Q: The target is the serine-protein kinase RsbW from Cytophagales: MKYSIKVPCCKSKLKTIRSFVDDTLGQYIISDIDLNMLVLAVDEVCANLIVHADKENHLSEECIVLNILVRKNTIVFEVIDFKDHGFDFSNYQEPKLDDLIKSRRKGGLGLMLVRRIMDDVEFKTTNSLNVCRMVKKMPVVNA

The starting design is a 65-residue minibinder: EYVIFEDDYGRRFRKKKNMTPEEEVIFELAYRLARSFGREAADYVAYWSIEDQEAFLRKFGILEQ

How does it sit on the target?

A: All structures and binding effects described here are computed, not measured. The binder lays its first helix across a helical face of the target. Binder Glu22 and Val25 rest on target Ile101, Leu29 on Leu109 and Leu113, and Arg32 forms a salt bridge with target Glu44. Binder Leu33, Ser36, Phe37 and Phe60 cover the patch around target Ile33, Asn36, Met37 and Leu40. A loop brings binder Tyr9 against target Ala47, while the C-terminal tail reaches target Leu113 and Arg116.

Q: The opening round is D8N/P21A/F37M. Loop residue Asp8 grazes target Lys11 and Val51. In the first helix, Pro21 brushes target Arg104, and Phe37 lies against Ile33 and Asn36. What happens?

A: Predicted affinity is higher, and this becomes the parent sequence. Asn8 and Ala21 make only glancing contacts, and binder Met37 just reaches target Asn36. These contacts don't explain the gain, and no single substitution can take the credit.

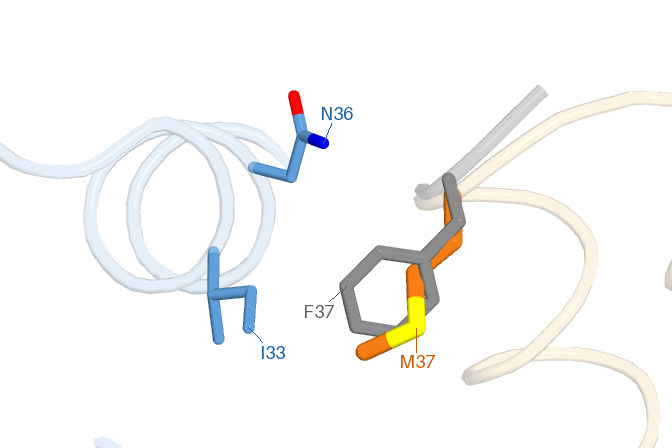
F37M beside target Ile33 and Asn36, with the old side chain gray, the new one orange and target residues blue. Each close-up shows one of several predicted models, with close polar atoms joined by dashes; the text follows the consensus of the predictions, so the two can differ.

Q: What about E24Q? Glu24, in the first helix, forms a salt bridge with target Lys106.

A: Predicted affinity decreases, so the parent sequence stays. Gln24 settles against target Arg104 instead. Removing a negative charge beside these basic residues is a plausible cost.

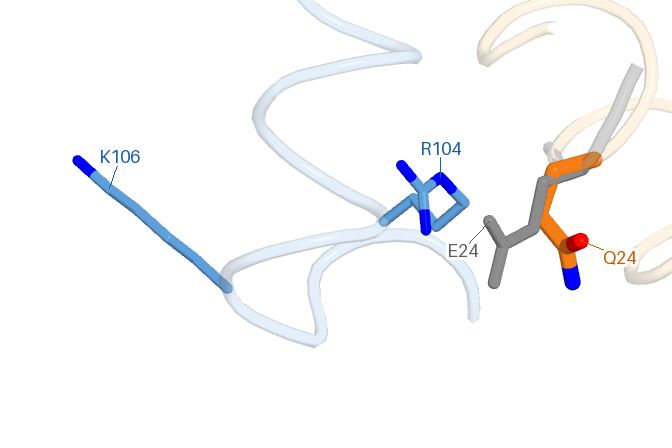
E24Q with target Arg104 and Lys106.

Q: Next is Y9F/E24Y/L63E. Tyr9 rests on target Ala47 and Val51, Glu24 pairs with Lys106, and Leu63 in the tail skims Leu97, Met112 and Arg116.

A: The variant is strongly disfavored by the calculation and is dropped. It has no reliable placement on the target. Losing a hydroxyl, losing a salt bridge and putting a charge near hydrophobic residues could each contribute.

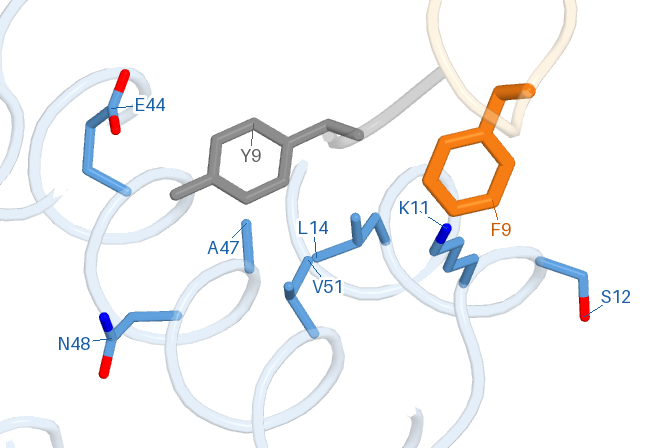
Y9F laid onto the parent sequence's pose, near target Leu14, Glu44, Ala47, Asn48 and Val51.

Q: How does E22W fare? Glu22, early in the first helix, leans on target Ile101.

A: It is less likely to bind, by the model, and is not kept. Trp22 leans on the same isoleucine, so the contacts offer little explanation. The large ring finds no new partner and may be a poor fit at this edge.

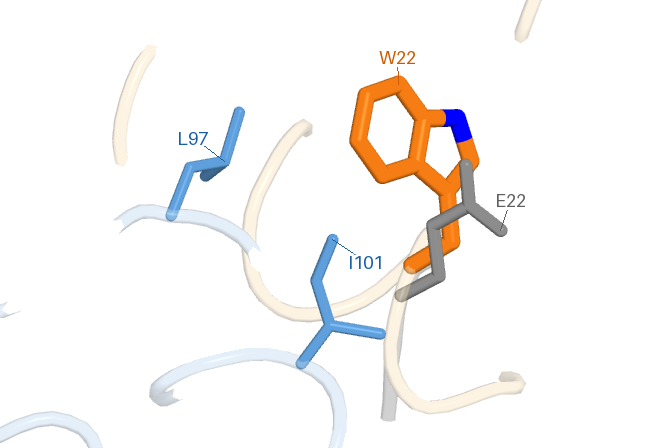
E22W with target Leu97 and Ile101.

Q: And E64D, in the tail, where Glu64 only brushes target Arg116?

A: Predicted affinity increases sharply, making this the new parent sequence. Asp64 forms a salt bridge with Arg116, probably because the shorter side chain holds the same charge in a better place. Elsewhere, binder Tyr9 shifts from target Ala47 to Arg18. The bridge from binder Glu24 to target Lys106 also disappears, so that pairing seems dispensable here.

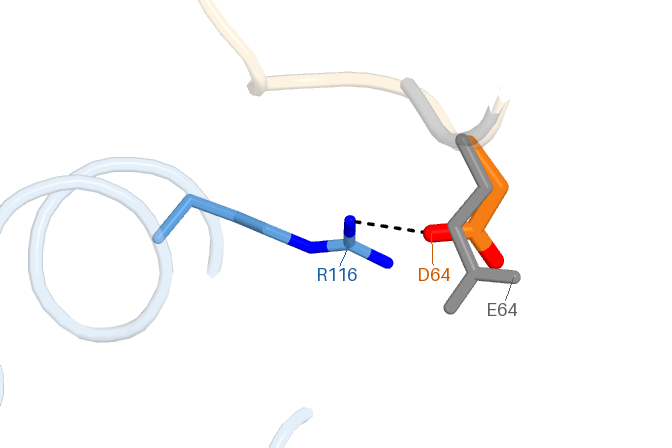
E64D with target Arg116.

Q: Now F5L/Y9H/E24D/F60Y. Phe5, in the first strand, and Glu24 have no lasting target contact. Tyr9 lies on target Arg18 and hydrogen-bonds to Asp43, while Phe60, in the third helix, covers target Ile33 and Met37.

A: The set is predicted to boost binding, and all of it is carried forward. His9 lies against both Arg18 and Asp43 and hydrogen-bonds to each. Tyr60 keeps the old ring's contacts, while Leu5 and Asp24 stay clear of the target. Histidine can both donate and accept hydrogen bonds, which may suit this mixed-charge spot, but its contribution isn't isolated.

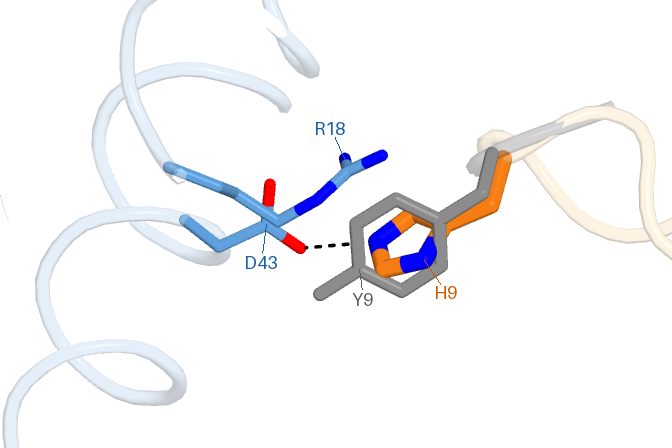
Y9H with target Arg18 and Asp43.

Q: What of E28D/R32L/R35H/I62V? In the first helix, Glu28 touches target Leu109, Arg32 bridges to Glu44 while lying on Leu109 and Leu113, and Arg35 grazes Asp43 and Glu44. In the tail, Ile62 contacts Leu113, and its backbone hydrogen-bonds to Arg116.

A: Predicted affinity is far lower, with no dependable pose, and the parent sequence stands. R32L is a natural suspect, since leucine cannot replace arginine's charge pairing, though the other substitutions may share the blame.

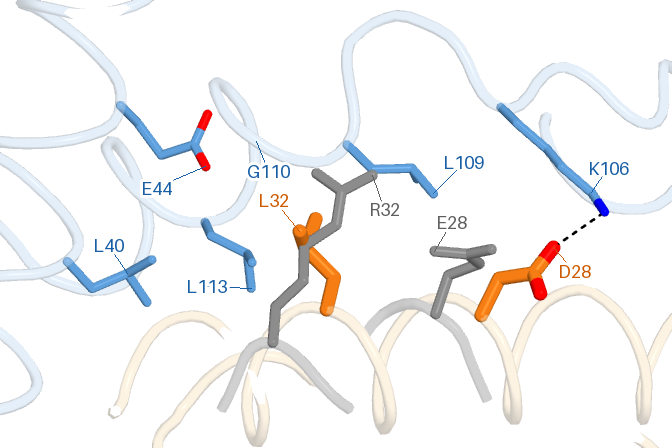
R32L and E28D with target Leu40, Glu44, Lys106, Leu109, Gly110 and Leu113.

Q: E40K reverses a charge in the second helix, at a position without steady target contact. What follows?

A: Predicted affinity is essentially unchanged, and the substitution is not adopted. Lys40 also stays off the target, which probably explains the tolerance. A salt bridge appears between binder Glu28 and target Lys106, without evident benefit.

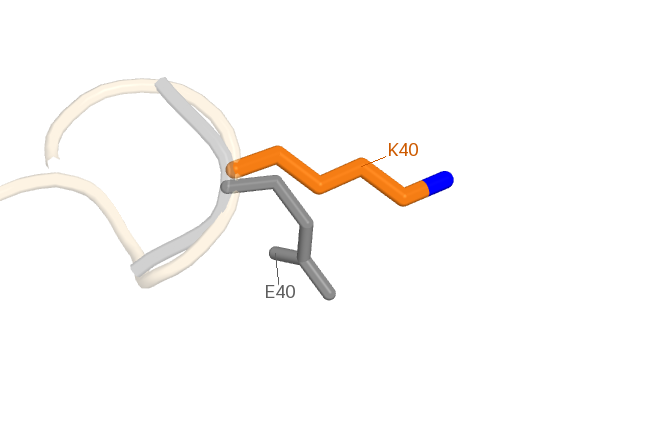
E40K, with no target residue close enough to be drawn.

Q: And R11F? Arg11, in the second strand, has no persistent target contact in the parent sequence.

A: The calculation rates it about level, so Arg11 stays. Phe11 lies on target Arg18, while binder His9 loses its hold on that residue. Binder Asn8 gains contact with target Val51, and Glu28 and Arg35 form salt bridges to target Lys106 and Asp43. The gains and losses may simply cancel.

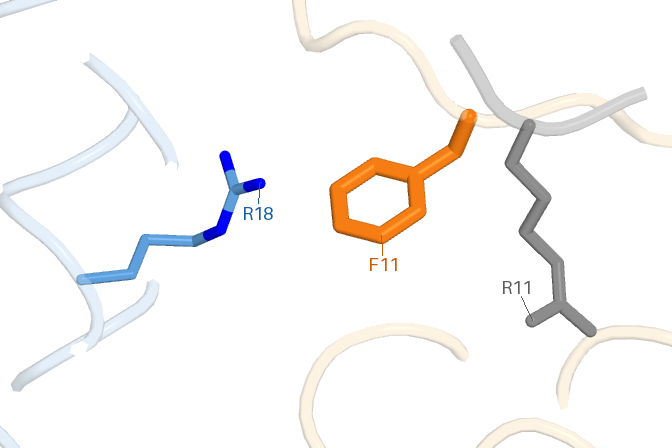
R11F with target Arg18.

Q: Suppose it comes as R11F/V25I/E28D. Arg11 is off the target, while in the first helix Val25 sits on target Ile101 and Glu28 on Leu109.

A: This is predicted to diminish binding and is set aside. Phe11 again takes Arg18 from His9, Ile25 reaches Leu109 as well as Ile101, and Asp28 still touches Leu109. Binder Ile26 loses target Leu97. Since R11F alone is neutral, suspicion falls on the other substitutions, which may nudge the helix out of place.

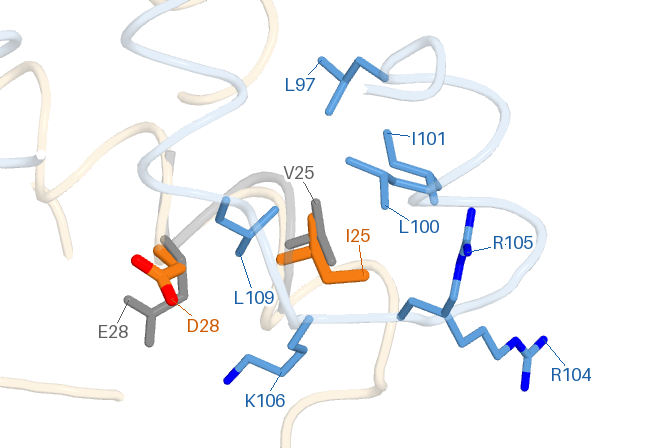
V25I and E28D with target Leu97, Leu100, Ile101, Arg104, Lys106 and Leu109.

Q: What does L29G do? Leu29, midway along the first helix, nestles among target Leu109, Met112 and Leu113.

A: Predicted affinity decreases steeply, and the leucine is retained. The variant finds no well-defined position on the target. Glycine probably leaves a hydrophobic hollow unfilled, and its flexibility may also weaken the helix.

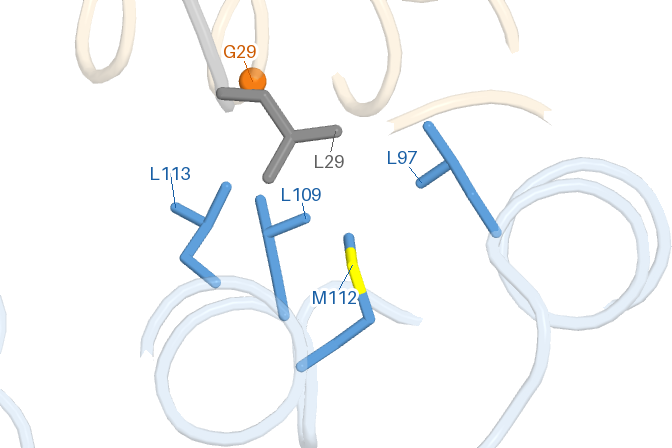
L29G with target Leu97, Leu109, Met112 and Leu113.

Q: Next comes E22D/I62L/L63I. Glu22 rests on target Ile101, Ile62 holds Leu113 and the backbone bond to Arg116, and Leu63 lightly touches Leu97, Met112 and Arg116.

A: The variant is much less likely to bind, by the model, and is discarded. Without a trustworthy pose, the cause is uncertain. Leucine and isoleucine are the same size but branch differently, so swapping them may distort the tail. Aspartate also suits a helix less well than glutamate.

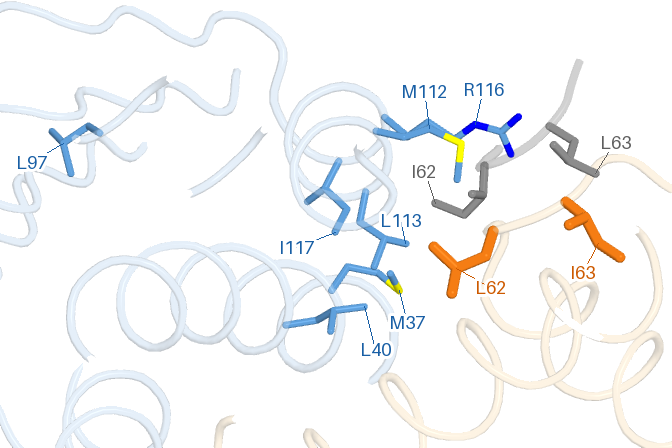
I62L and L63I with target Met37, Leu40, Leu97, Met112, Leu113, Arg116 and Ile117.

Q: How about E28A, where Glu28 lies against target Leu109?

A: Predicted affinity holds about steady, and the parent sequence is unchanged. Ala28 only just reaches Leu109, suggesting that the glutamate's charge and packing add little. Alanine supports a helix well, so this result doesn't establish that aspartate is harmless here.

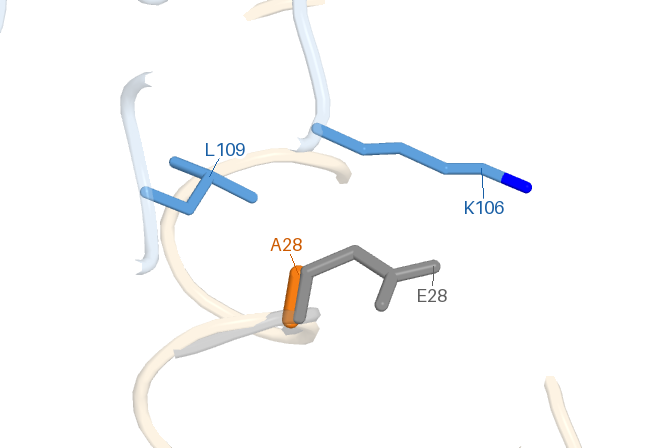
E28A with target Lys106 and Leu109.

Q: Consider A21Q/L29G/R35L/G61V. Ala21 grazes target Ile101, Leu29 sits among Leu109, Met112 and Leu113, and Arg35 brushes Asp43 and Glu44. The backbone of Gly61, in the tail, hydrogen-bonds to Arg116.

A: The calculation heavily disfavors the set, which yields no credible pose and is not kept. L29G does as much alone, so little can be inferred about its companions.

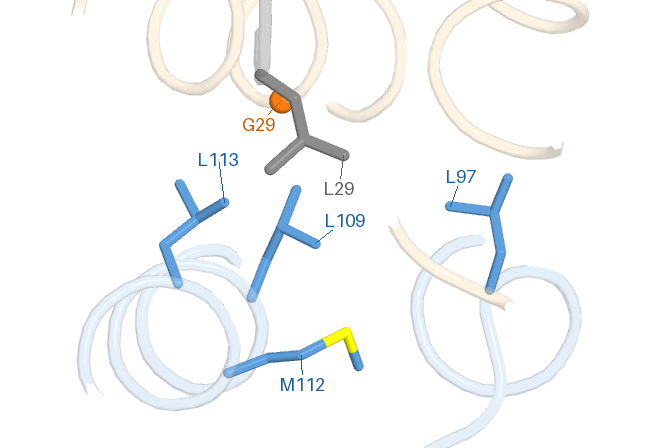
L29G with target Leu97, Leu109, Met112 and Leu113.

Q: What about E22R/E28D/L29Y/D64A? Glu22 touches target Ile101, Glu28 touches Leu109, Leu29 occupies its hydrophobic site, and Asp64 pairs with Arg116.

A: Predicted affinity is much lower, so the parent sequence remains. No convincing complex emerges. Alanine cannot make the Arg116 salt bridge, and tyrosine may be too large and polar for the leucine's place, but these effects can't be separated.

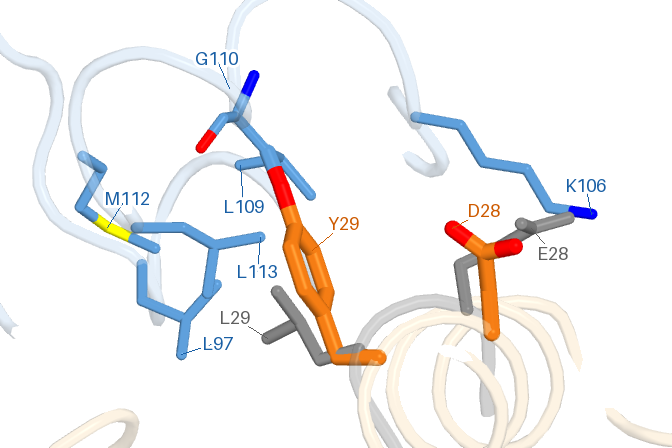
L29Y and E28D with target Leu97, Lys106, Leu109, Gly110, Met112 and Leu113.

Q: And V25I/Y31R/L63I? Val25 sits on target Ile101, Tyr31 in the same helix has no steady target contact, and Leu63 skims Leu97, Met112 and Arg116.

A: The combination is predicted to diminish binding greatly and is not adopted. Ile25 adds contact with Leu109, Arg31 stays off the target, and Ile63 makes the same light contacts. Farther away, binder His9 loses its hydrogen bonds to target Arg18 and Asp43 and touches Leu14. The binder may have shifted, though the local contacts don't explain so large a drop.

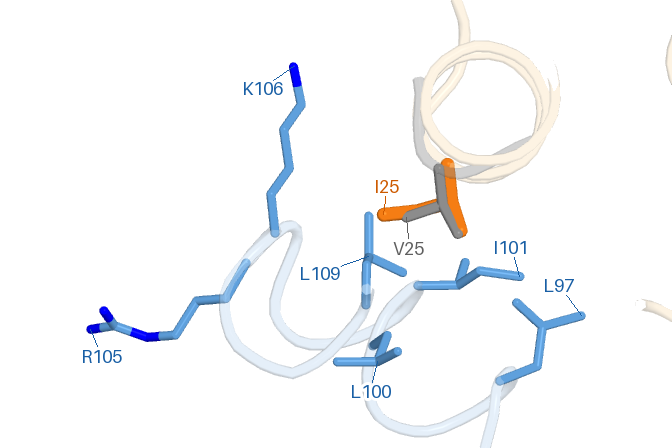
V25I with target Leu97, Leu100, Ile101, Arg105, Lys106 and Leu109.

Q: Now L29W/Y60M/I62E/L63I. Leu29 contacts target Leu109, Met112 and Leu113, and Tyr60 covers target Ile33 and Met37. Ile62 engages Leu113 and Arg116, and Leu63 remains at the fringe.

A: Predicted affinity decreases drastically, no reliable pose is found, and the variant is dropped. Tryptophan may overfill its site, methionine gives up an aromatic face, and glutamate brings charge against Leu113. Any of these could be responsible.

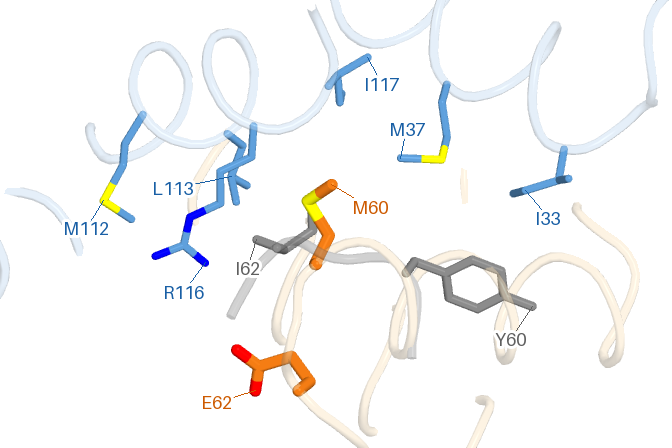
Y60M and I62E with target Ile33, Met37, Met112, Leu113, Arg116 and Ile117.

Q: Which design comes out best overall?

A: The one combining D8N/P21A/F37M, E64D and F5L/Y9H/E24D/F60Y. Its predicted affinity is far higher than the starting design's, and its interface is modelled with confidence.

Its sequence is: EYVILEDNHGRRFRKKKNMTAEEDVIFELAYRLARSMGREAADYVAYWSIEDQEAFLRKYGILDQ

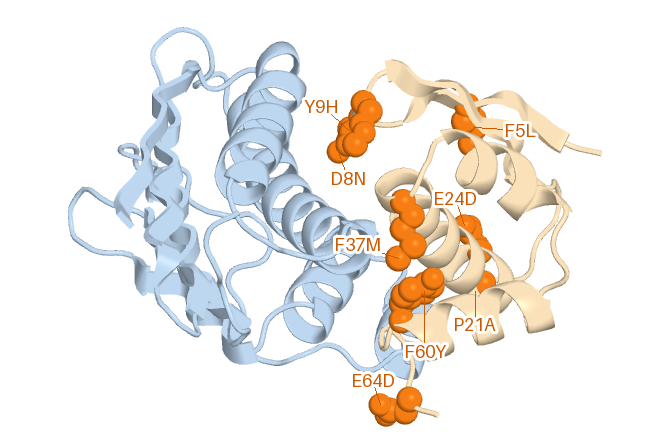
The whole final complex, with the target pale blue, the binder pale orange and side chains that differ from the start as orange spheres.

Q: What does this target want from a binder?

A: The predictions favor a helix with a well-fitted hydrophobic face, flanked by carefully placed polar groups. The clearest single-substitution evidence supports leucine at binder position 29, against target Leu109, Met112 and Leu113, and aspartate at 64, paired with target Arg116.

With less direct support, they favor keeping binder Arg32 opposite target Glu44, Val25 on Ile101, Ile62 on Leu113, an aromatic ring at 60 over target Ile33 and Met37, and histidine at 9 between target Arg18 and Asp43. Binder positions 11, 28 and 40 each tolerate a very different side chain.

The predictions argue against glycine at 29, tryptophan at 22 and glutamine at 24. Larger rings at 29, isoleucine at 25, aspartate at 28 and changes at 62 or 63 also deserve caution, although they appear only in combinations. Extra bulk or extra contacts alone are no guarantee of higher predicted affinity.